The binder covered a patch of MutT, an 8-oxo-dGTP pyrophosphatase of the NUDIX family from Pseudomonadota, where loops and strands met a helical region. This surface was rich in arginine and histidine, interspersed with acidic and hydrophobic side chains.

Target sequence: MLPNKACVVLLDDARRLLLFRHPRGDVQLVKGTIEADEAPDHAALRELKEESGITPARVLRDLGCWNAGHRDQVWSFHLCATDLALPEQWSHQTEDDNGHVFAFFWAPLDDLPFDECHPLFRRALSYVLEALDKPAP

Starting minibinder, 64 residues: QSEAERIFEQYYEEMRAAFPPDDADEDGRGFEPASFYDENGEFAEAFFLSILERFLEKLRAAAQ

This is the structural model for those sequences.
Amino acid sequence: MLPNKACVVLLDDARRLLLFRHPRGDVQLVKGTIEADEAPDHAALRELKEESGITPARVLRDLGCWNAGHRDQVWSFHLCATDLALPEQWSHQTEDDNGHVFAFFWAPLDDLPFDECHPLFRRALSYVLEALDKPAP
Amino acid sequence: QSEAERIFEQYYEEMRAAFPPDDADEDGRGFEPASFYDENGEFAEAFFLSILERFLEKLRAAAQ
């Protein structure tokens, strides 16, 4: 019903999507749990900072909610932007003590690496492409 | 059956054990056998190979 996960859709000026490779090898979108009393767009920007180090950033548009069909998760997707000049690739260590180092890269929207994603993220990326094709309200 | 799929069947359990599901900030996704097949039932070779590469890196690090 209400979203419990916030997902970041960050595009650069060339309309390439920010993705990362998890230490296990699979490709993901930046996503995280919305905290109690936290607005979904605030959670998206917080997770972006925590997982990638990108700050400041802003939400341009709500891309809607999606029932993930997994563990009662409802994901909200947020089109974000930043004015930072970012590298083509970089690694960011999260603050958790497990030593997660996420490897960030940019993927063109017409060449997304679906086949390197867990099936859940393949469906999520398909949703993102459909949502981005819709005109802004 | 491709060579990649044969290797998957041989090493899947060891790979799964090397990558336990993450905690509360992730959705806790583990690797199930079905995760390695697409909607047409075809083996998702690139997904498997990307994870196998990281499994091999872990094995090399442990050997040092």

At the start, binder Phe19 and Phe31 rested against target Arg24, while binder Arg29 and Ser35 reached target His118, all from a long loop. The binder's second helix laid Phe47 against target Asp26 and Glu116 through His118. All structures and binding changes described here were computed, not measured. Each variant carried one mutation in the parent, the best binder design up to that point.

## Variant 1: p.Arg29Ser

For p.Arg29Ser, the predicted change in binding was essentially none. The loop arginine had formed a salt bridge with target Asp26 and lain against His118, Leu120 and Phe121, but sat near the positive Arg24 and Lys31. Serine only grazed target His70 and His118, so relief of repulsion may have offset lost contacts. The parent stayed.

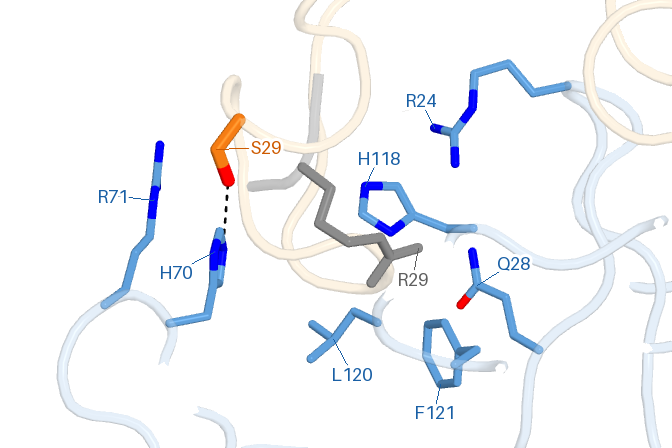
Close-up of p.Arg29Ser, with the old side chain gray, the new one orange, and target residues including Arg24, His118 and Phe121 blue. In every panel, a dashed line is a polar contact in that particular model; the text counts only contacts that most of the models share.

## Variant 2: p.Asp27Asn

Once p.Asp27Asn was introduced, predicted binding weakened. The loop aspartate had lightly touched target residues including Lys31 and Arg71, whereas the variant could not be placed reliably. Asparagine has a similar shape without the charge, suggesting that this basic neighborhood preferred an acid.

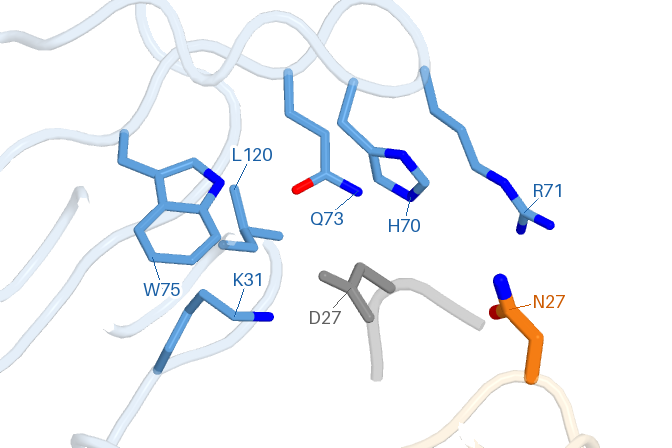
The p.Asp27Asn variant laid onto the parent's pose, near target Lys31, His70 and Arg71.

## Variant 3: p.Gly30Gln

Applied to the parent, p.Gly30Gln disfavored modelled binding. The loop glycine had just brushed target His118, and glutamine left the binding arrangement uncertain. So faint a contact did not explain the loss.

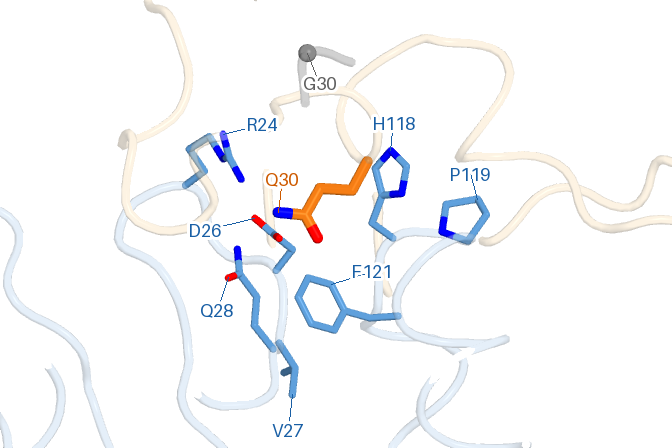
The p.Gly30Gln variant laid onto the parent's pose, near target Asp26, His118 and Phe121.

## Variant 4: p.Ala46Ser

The mutation p.Ala46Ser probably made no difference to predicted binding. On the second helix, serine kept alanine's contact with target Asp115 and added a hydrogen bond to it. However, the backbone hydrogen bond between binder Arg29 and target Arg24 disappeared, perhaps cancelling the gain. Alanine was retained.

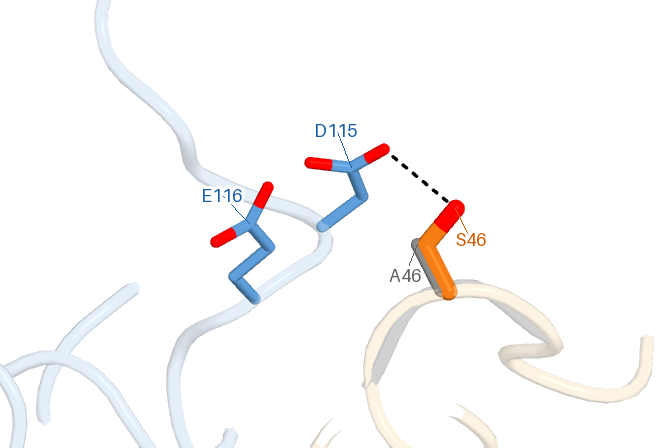
The p.Ala46Ser site beside target Asp115 and Glu116.

## Variant 5: p.Ile51Ala

With p.Ile51Ala, computed binding moved downward. Isoleucine, on the second helix, had only skimmed target Arg24, yet alanine gave no dependable complex. The larger hydrophobic side chain may have supported the binder's own structure beside that arginine.

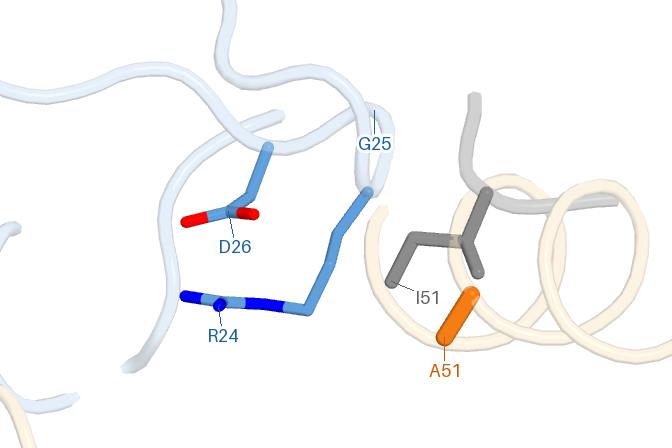
The p.Ile51Ala site with target Arg24, Gly25 and Asp26.

## Variant 6: p.Arg29Asp

With p.Arg29Asp in place, the binder was predicted to be neither tighter nor weaker. Arginine's contacts gave way to glancing ones with target His70, Arg71 and His118, while binder Gly30 gained a backbone hydrogen bond to His118. Tolerance of a charge reversal suggested that arginine offered little net benefit, although the parent was kept.

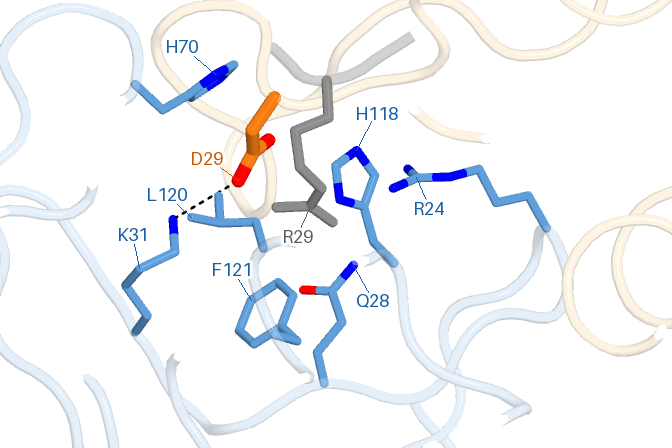
Close-up of p.Arg29Asp among target Arg24, Lys31, His70 and His118.

## Variant 7: p.Ser35Tyr

Introducing p.Ser35Tyr worked against predicted binding. The loop serine had hydrogen-bonded to target His118 and nestled against Pro119. No trustworthy placement emerged with tyrosine, whose ring was possibly too large to put a hydroxyl in the same spot.

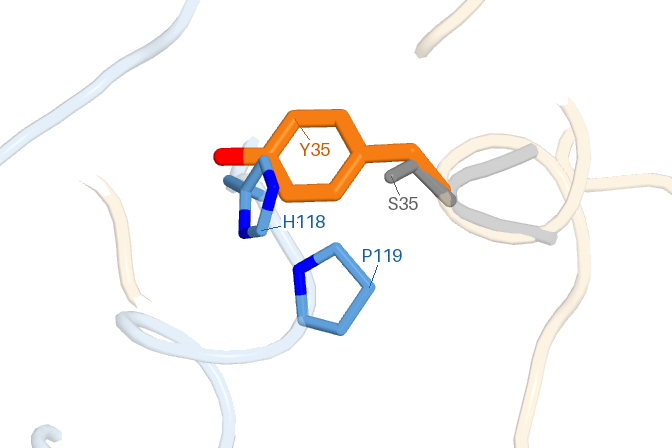
The p.Ser35Tyr variant laid onto the parent's pose, beside target His118 and Pro119.

## Variant 8: p.Ile51Asn

The mutation p.Ile51Asn was expected to impair binding. Isoleucine's light touch on target Arg24 gave way to an unresolved interface. Asparagine is closer to isoleucine in size than alanine is, but polar, so hydrophobic character seemed to matter at this helix position.

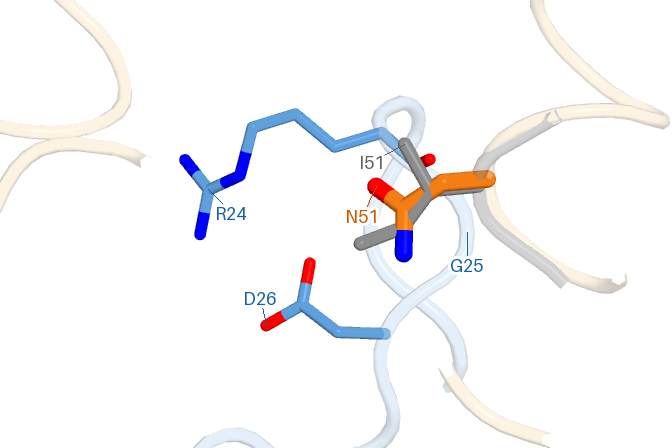
Close-up of p.Ile51Asn near target Arg24, Gly25 and Asp26.

## Variant 9: p.Gly30Glu

For p.Gly30Glu, modelled binding showed no clear shift. Where glycine had brushed target His118, glutamate formed a salt bridge with target Arg71. Since the similarly sized glutamine had fared worse, the charge may have repaid the cost of adding a side chain to this loop. Glycine stayed.

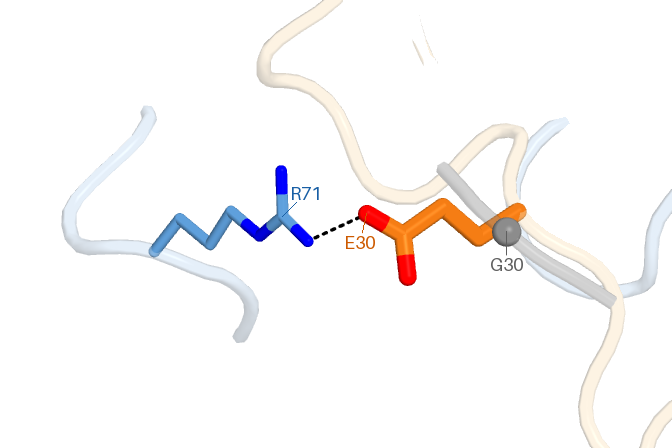
The p.Gly30Glu site with target Arg71.

## Variant 10: p.Gly28Glu

After p.Gly28Glu, computed binding was neither stronger nor weaker. The loop glycine had made marginal contact with target Arg71. Glutamate found no lasting partner, and binder Arg29 lost its backbone hydrogen bond to target Arg24. Merely adding an acid near basic residues was apparently insufficient, and the mutation was dropped.

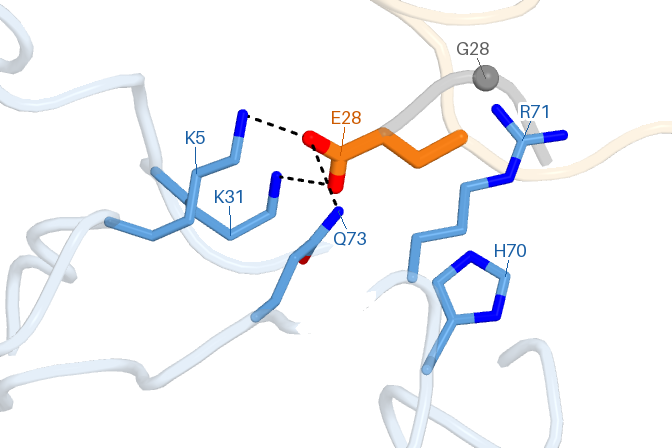
Close-up of p.Gly28Glu with target Lys31, His70 and Arg71.

## Variant 11: p.Phe47Trp

Applied to the parent, p.Phe47Trp disfavored predicted binding. Phenylalanine had fitted against target Asp26, Glu116, Cys117 and His118, with a main-chain hydrogen bond to Asp115. The variant had no well-defined position on the target, perhaps because the larger ring did not fit this site.

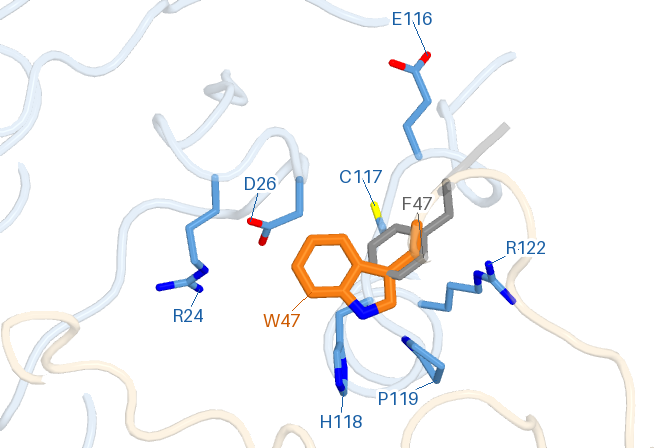
The p.Phe47Trp site among target Asp26, Glu116, Cys117 and His118.

## Variant 12: p.Phe31Leu

The mutation p.Phe31Leu was predicted to improve binding, and this variant became the parent. Both loop side chains leaned on target Arg24, so the contacts alone did not explain the gain. The smaller, branched leucine may have let the loop settle more comfortably around that arginine.

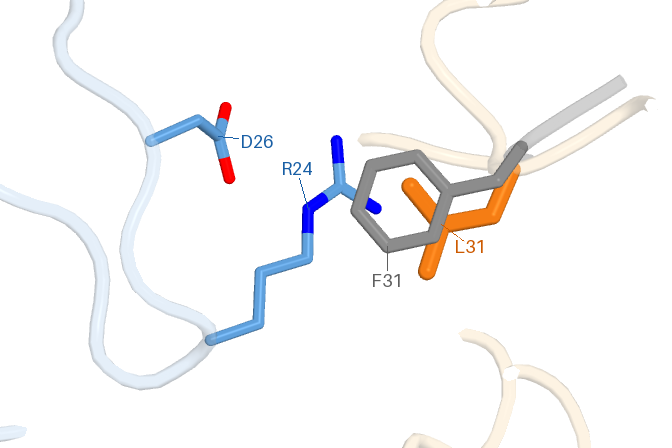
Close-up of p.Phe31Leu beside target Arg24 and Asp26.

## Variant 13: p.Ile51Gln

With p.Ile51Gln, predicted binding moved sharply downward. In the new parent, isoleucine pressed against target Arg24, whereas glutamine yielded no reliable complex. Together with alanine and asparagine, this result pointed to a need for hydrophobic bulk here.

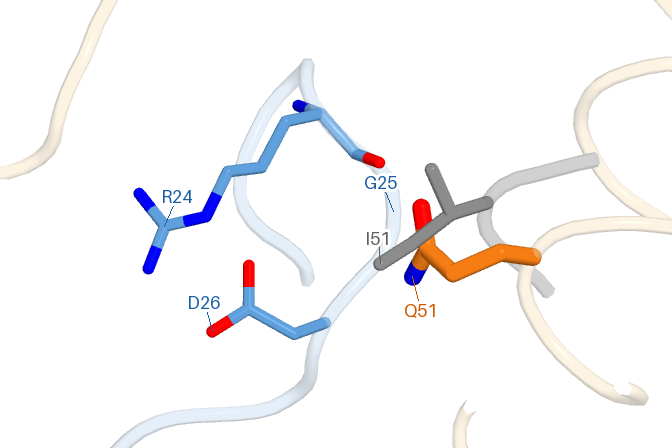
The p.Ile51Gln site near target Arg24, Gly25 and Asp26.

## Variant 14: p.Asp27Trp

Once p.Asp27Trp was introduced, the design became a far weaker predicted binder. In this parent, aspartate formed salt bridges with target Lys5 and Lys31. Tryptophan left the placement uncertain, plausibly because it removed the charge, as asparagine had, while also adding bulk.

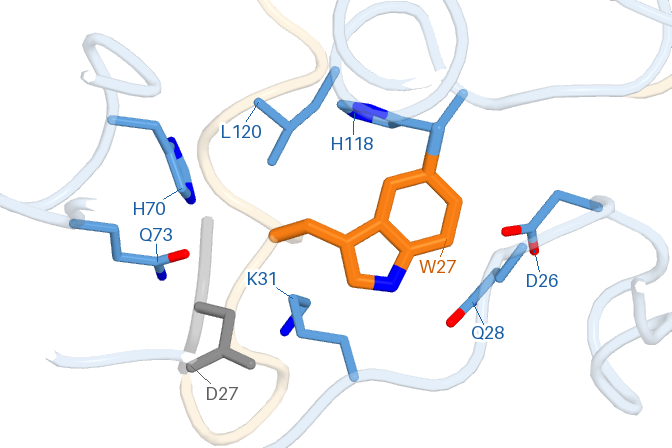
Close-up of p.Asp27Trp among target Lys31, His70 and Gln73.

## Variant 15: p.Arg29Ser

Applied to the parent carrying Leu31, p.Arg29Ser strongly favored modelled binding and was carried forward. Serine gave up contacts with target Gln28 and Leu120, but kept the backbone hydrogen bond to Arg24 and still lay against His118 and Phe121. The positive charge beside target Lys31 was gone. Binder Asp25 and Glu26 gained backbone hydrogen bonds to target His70, and Glu26 also to Gln73, although binder Asp27 lost its bridge to target Lys5.

The same mutation had been neutral with binder Phe31. Its benefit therefore depended on Leu31, which may have positioned the loop so that a small residue could draw it closer to the target.

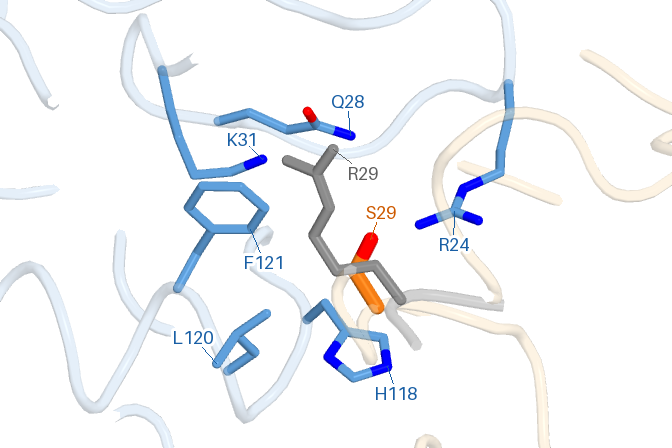
The p.Arg29Ser site with target Arg24, Lys31, His118 and Phe121.

## Variant 16: p.Ala34Ser

The mutation p.Ala34Ser probably left computed binding unchanged and was not kept. The loop alanine had no persistent target contact, and serine scarcely reached target Pro119, while binder Ser29 lost contact with target Phe121. The position appeared peripheral.

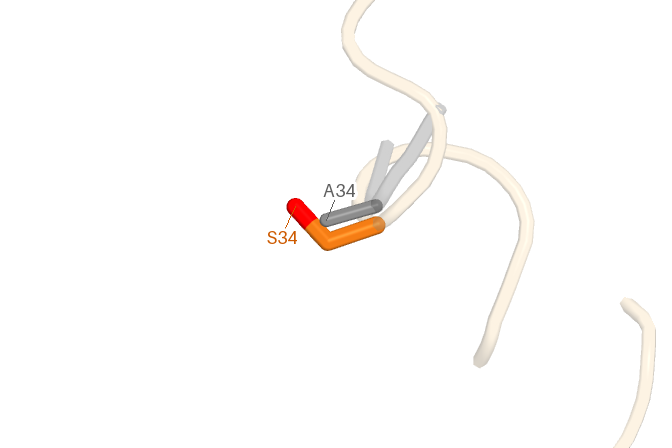
Close-up of p.Ala34Ser, with no target residue near enough to be drawn.

## Variant 17: p.Phe47Leu

For p.Phe47Leu, the direction of predicted binding was steeply downward. Leucine retained the contacts with target Asp26, Cys117 and His118 and the main-chain bond to Asp115. Elsewhere, binder Gly30 lost its hydrogen bond to target His118, binder Ser35 exchanged its own for a backbone one, and binder Ile51 no longer rested on target Arg24. New salt bridges to target Arg24 and Lys5 did not compensate. Given the tryptophan result, phenylalanine's particular shape seemed to hold the wider interface in register.

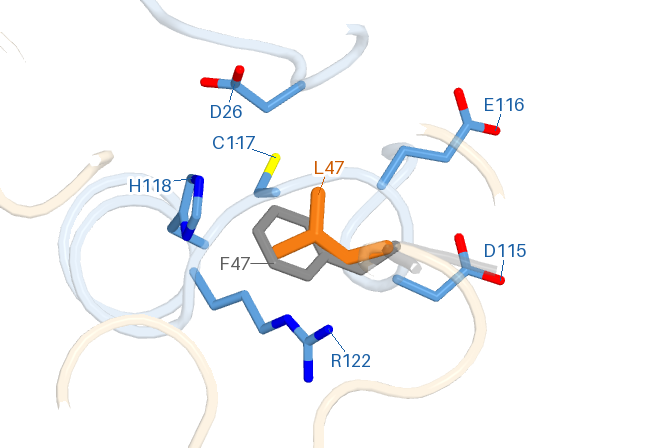
The p.Phe47Leu site among target Asp26, Asp115, Cys117 and His118.

## Variant 18: p.Asp22Glu

With p.Asp22Glu introduced, the binder was modelled as neither tighter nor weaker. The loop aspartate had only grazed target His100, and the longer glutamate held no stable contact, suggesting little role for this side chain. Binder Ser35 settled against target His118 while binder Ser29 left target Phe121. The parent stayed.

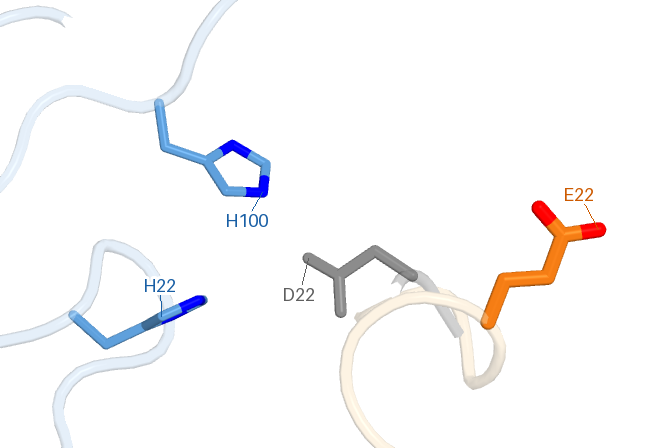
Close-up of p.Asp22Glu near target His22 and His100.

## What the predictions favored

The best design was variant 15, which combined p.Phe31Leu with p.Arg29Ser. It was predicted to bind far better than the starting design, and its interface was modelled with confidence.

Final sequence: QSEAERIFEQYYEEMRAAFPPDDADEDGSGLEPASFYDENGEFAEAFFLSILERFLEKLRAAAQ

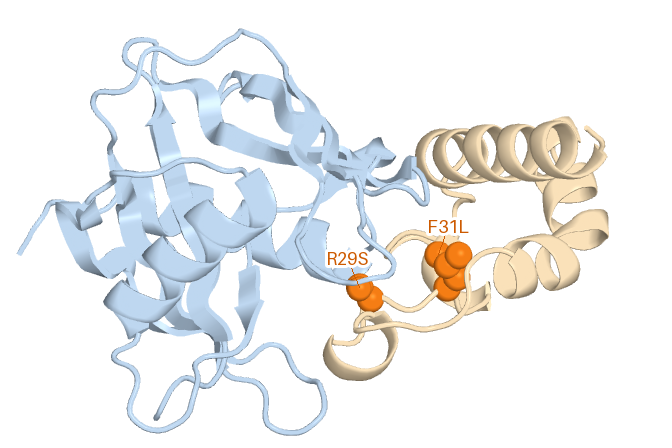
The final complex, with the target pale blue, the binder pale orange, and the changed side chains Ser29 and Leu31 as orange spheres.

The predictions favored hydrophobic side chains around target Arg24, supplied by binder Phe19, Leu31 and Ile51, with leucine preferred to phenylalanine at position 31. On the second helix, they favored phenylalanine at position 47, against target Asp26, Cys117 and His118. Binder Arg54 hydrogen-bonded to the backbone of target His22 and Pro23, but was never varied.

In the binder's loop, the preferred arrangement was an acidic Asp27 facing target Lys31, a small Ser29 in combination with Leu31, and a compact Ser35 bonding to target His118. Backbone hydrogen bonds tied this loop to target Arg24, His70, Gln73 and His118, whereas extra side-chain hydrogen bonds or salt bridges did not by themselves improve predicted binding. The changes to avoid were loss of charge at binder position 27, glutamine at 30, a bulky ring at 35, leucine or tryptophan at 47, and small or polar residues at 51.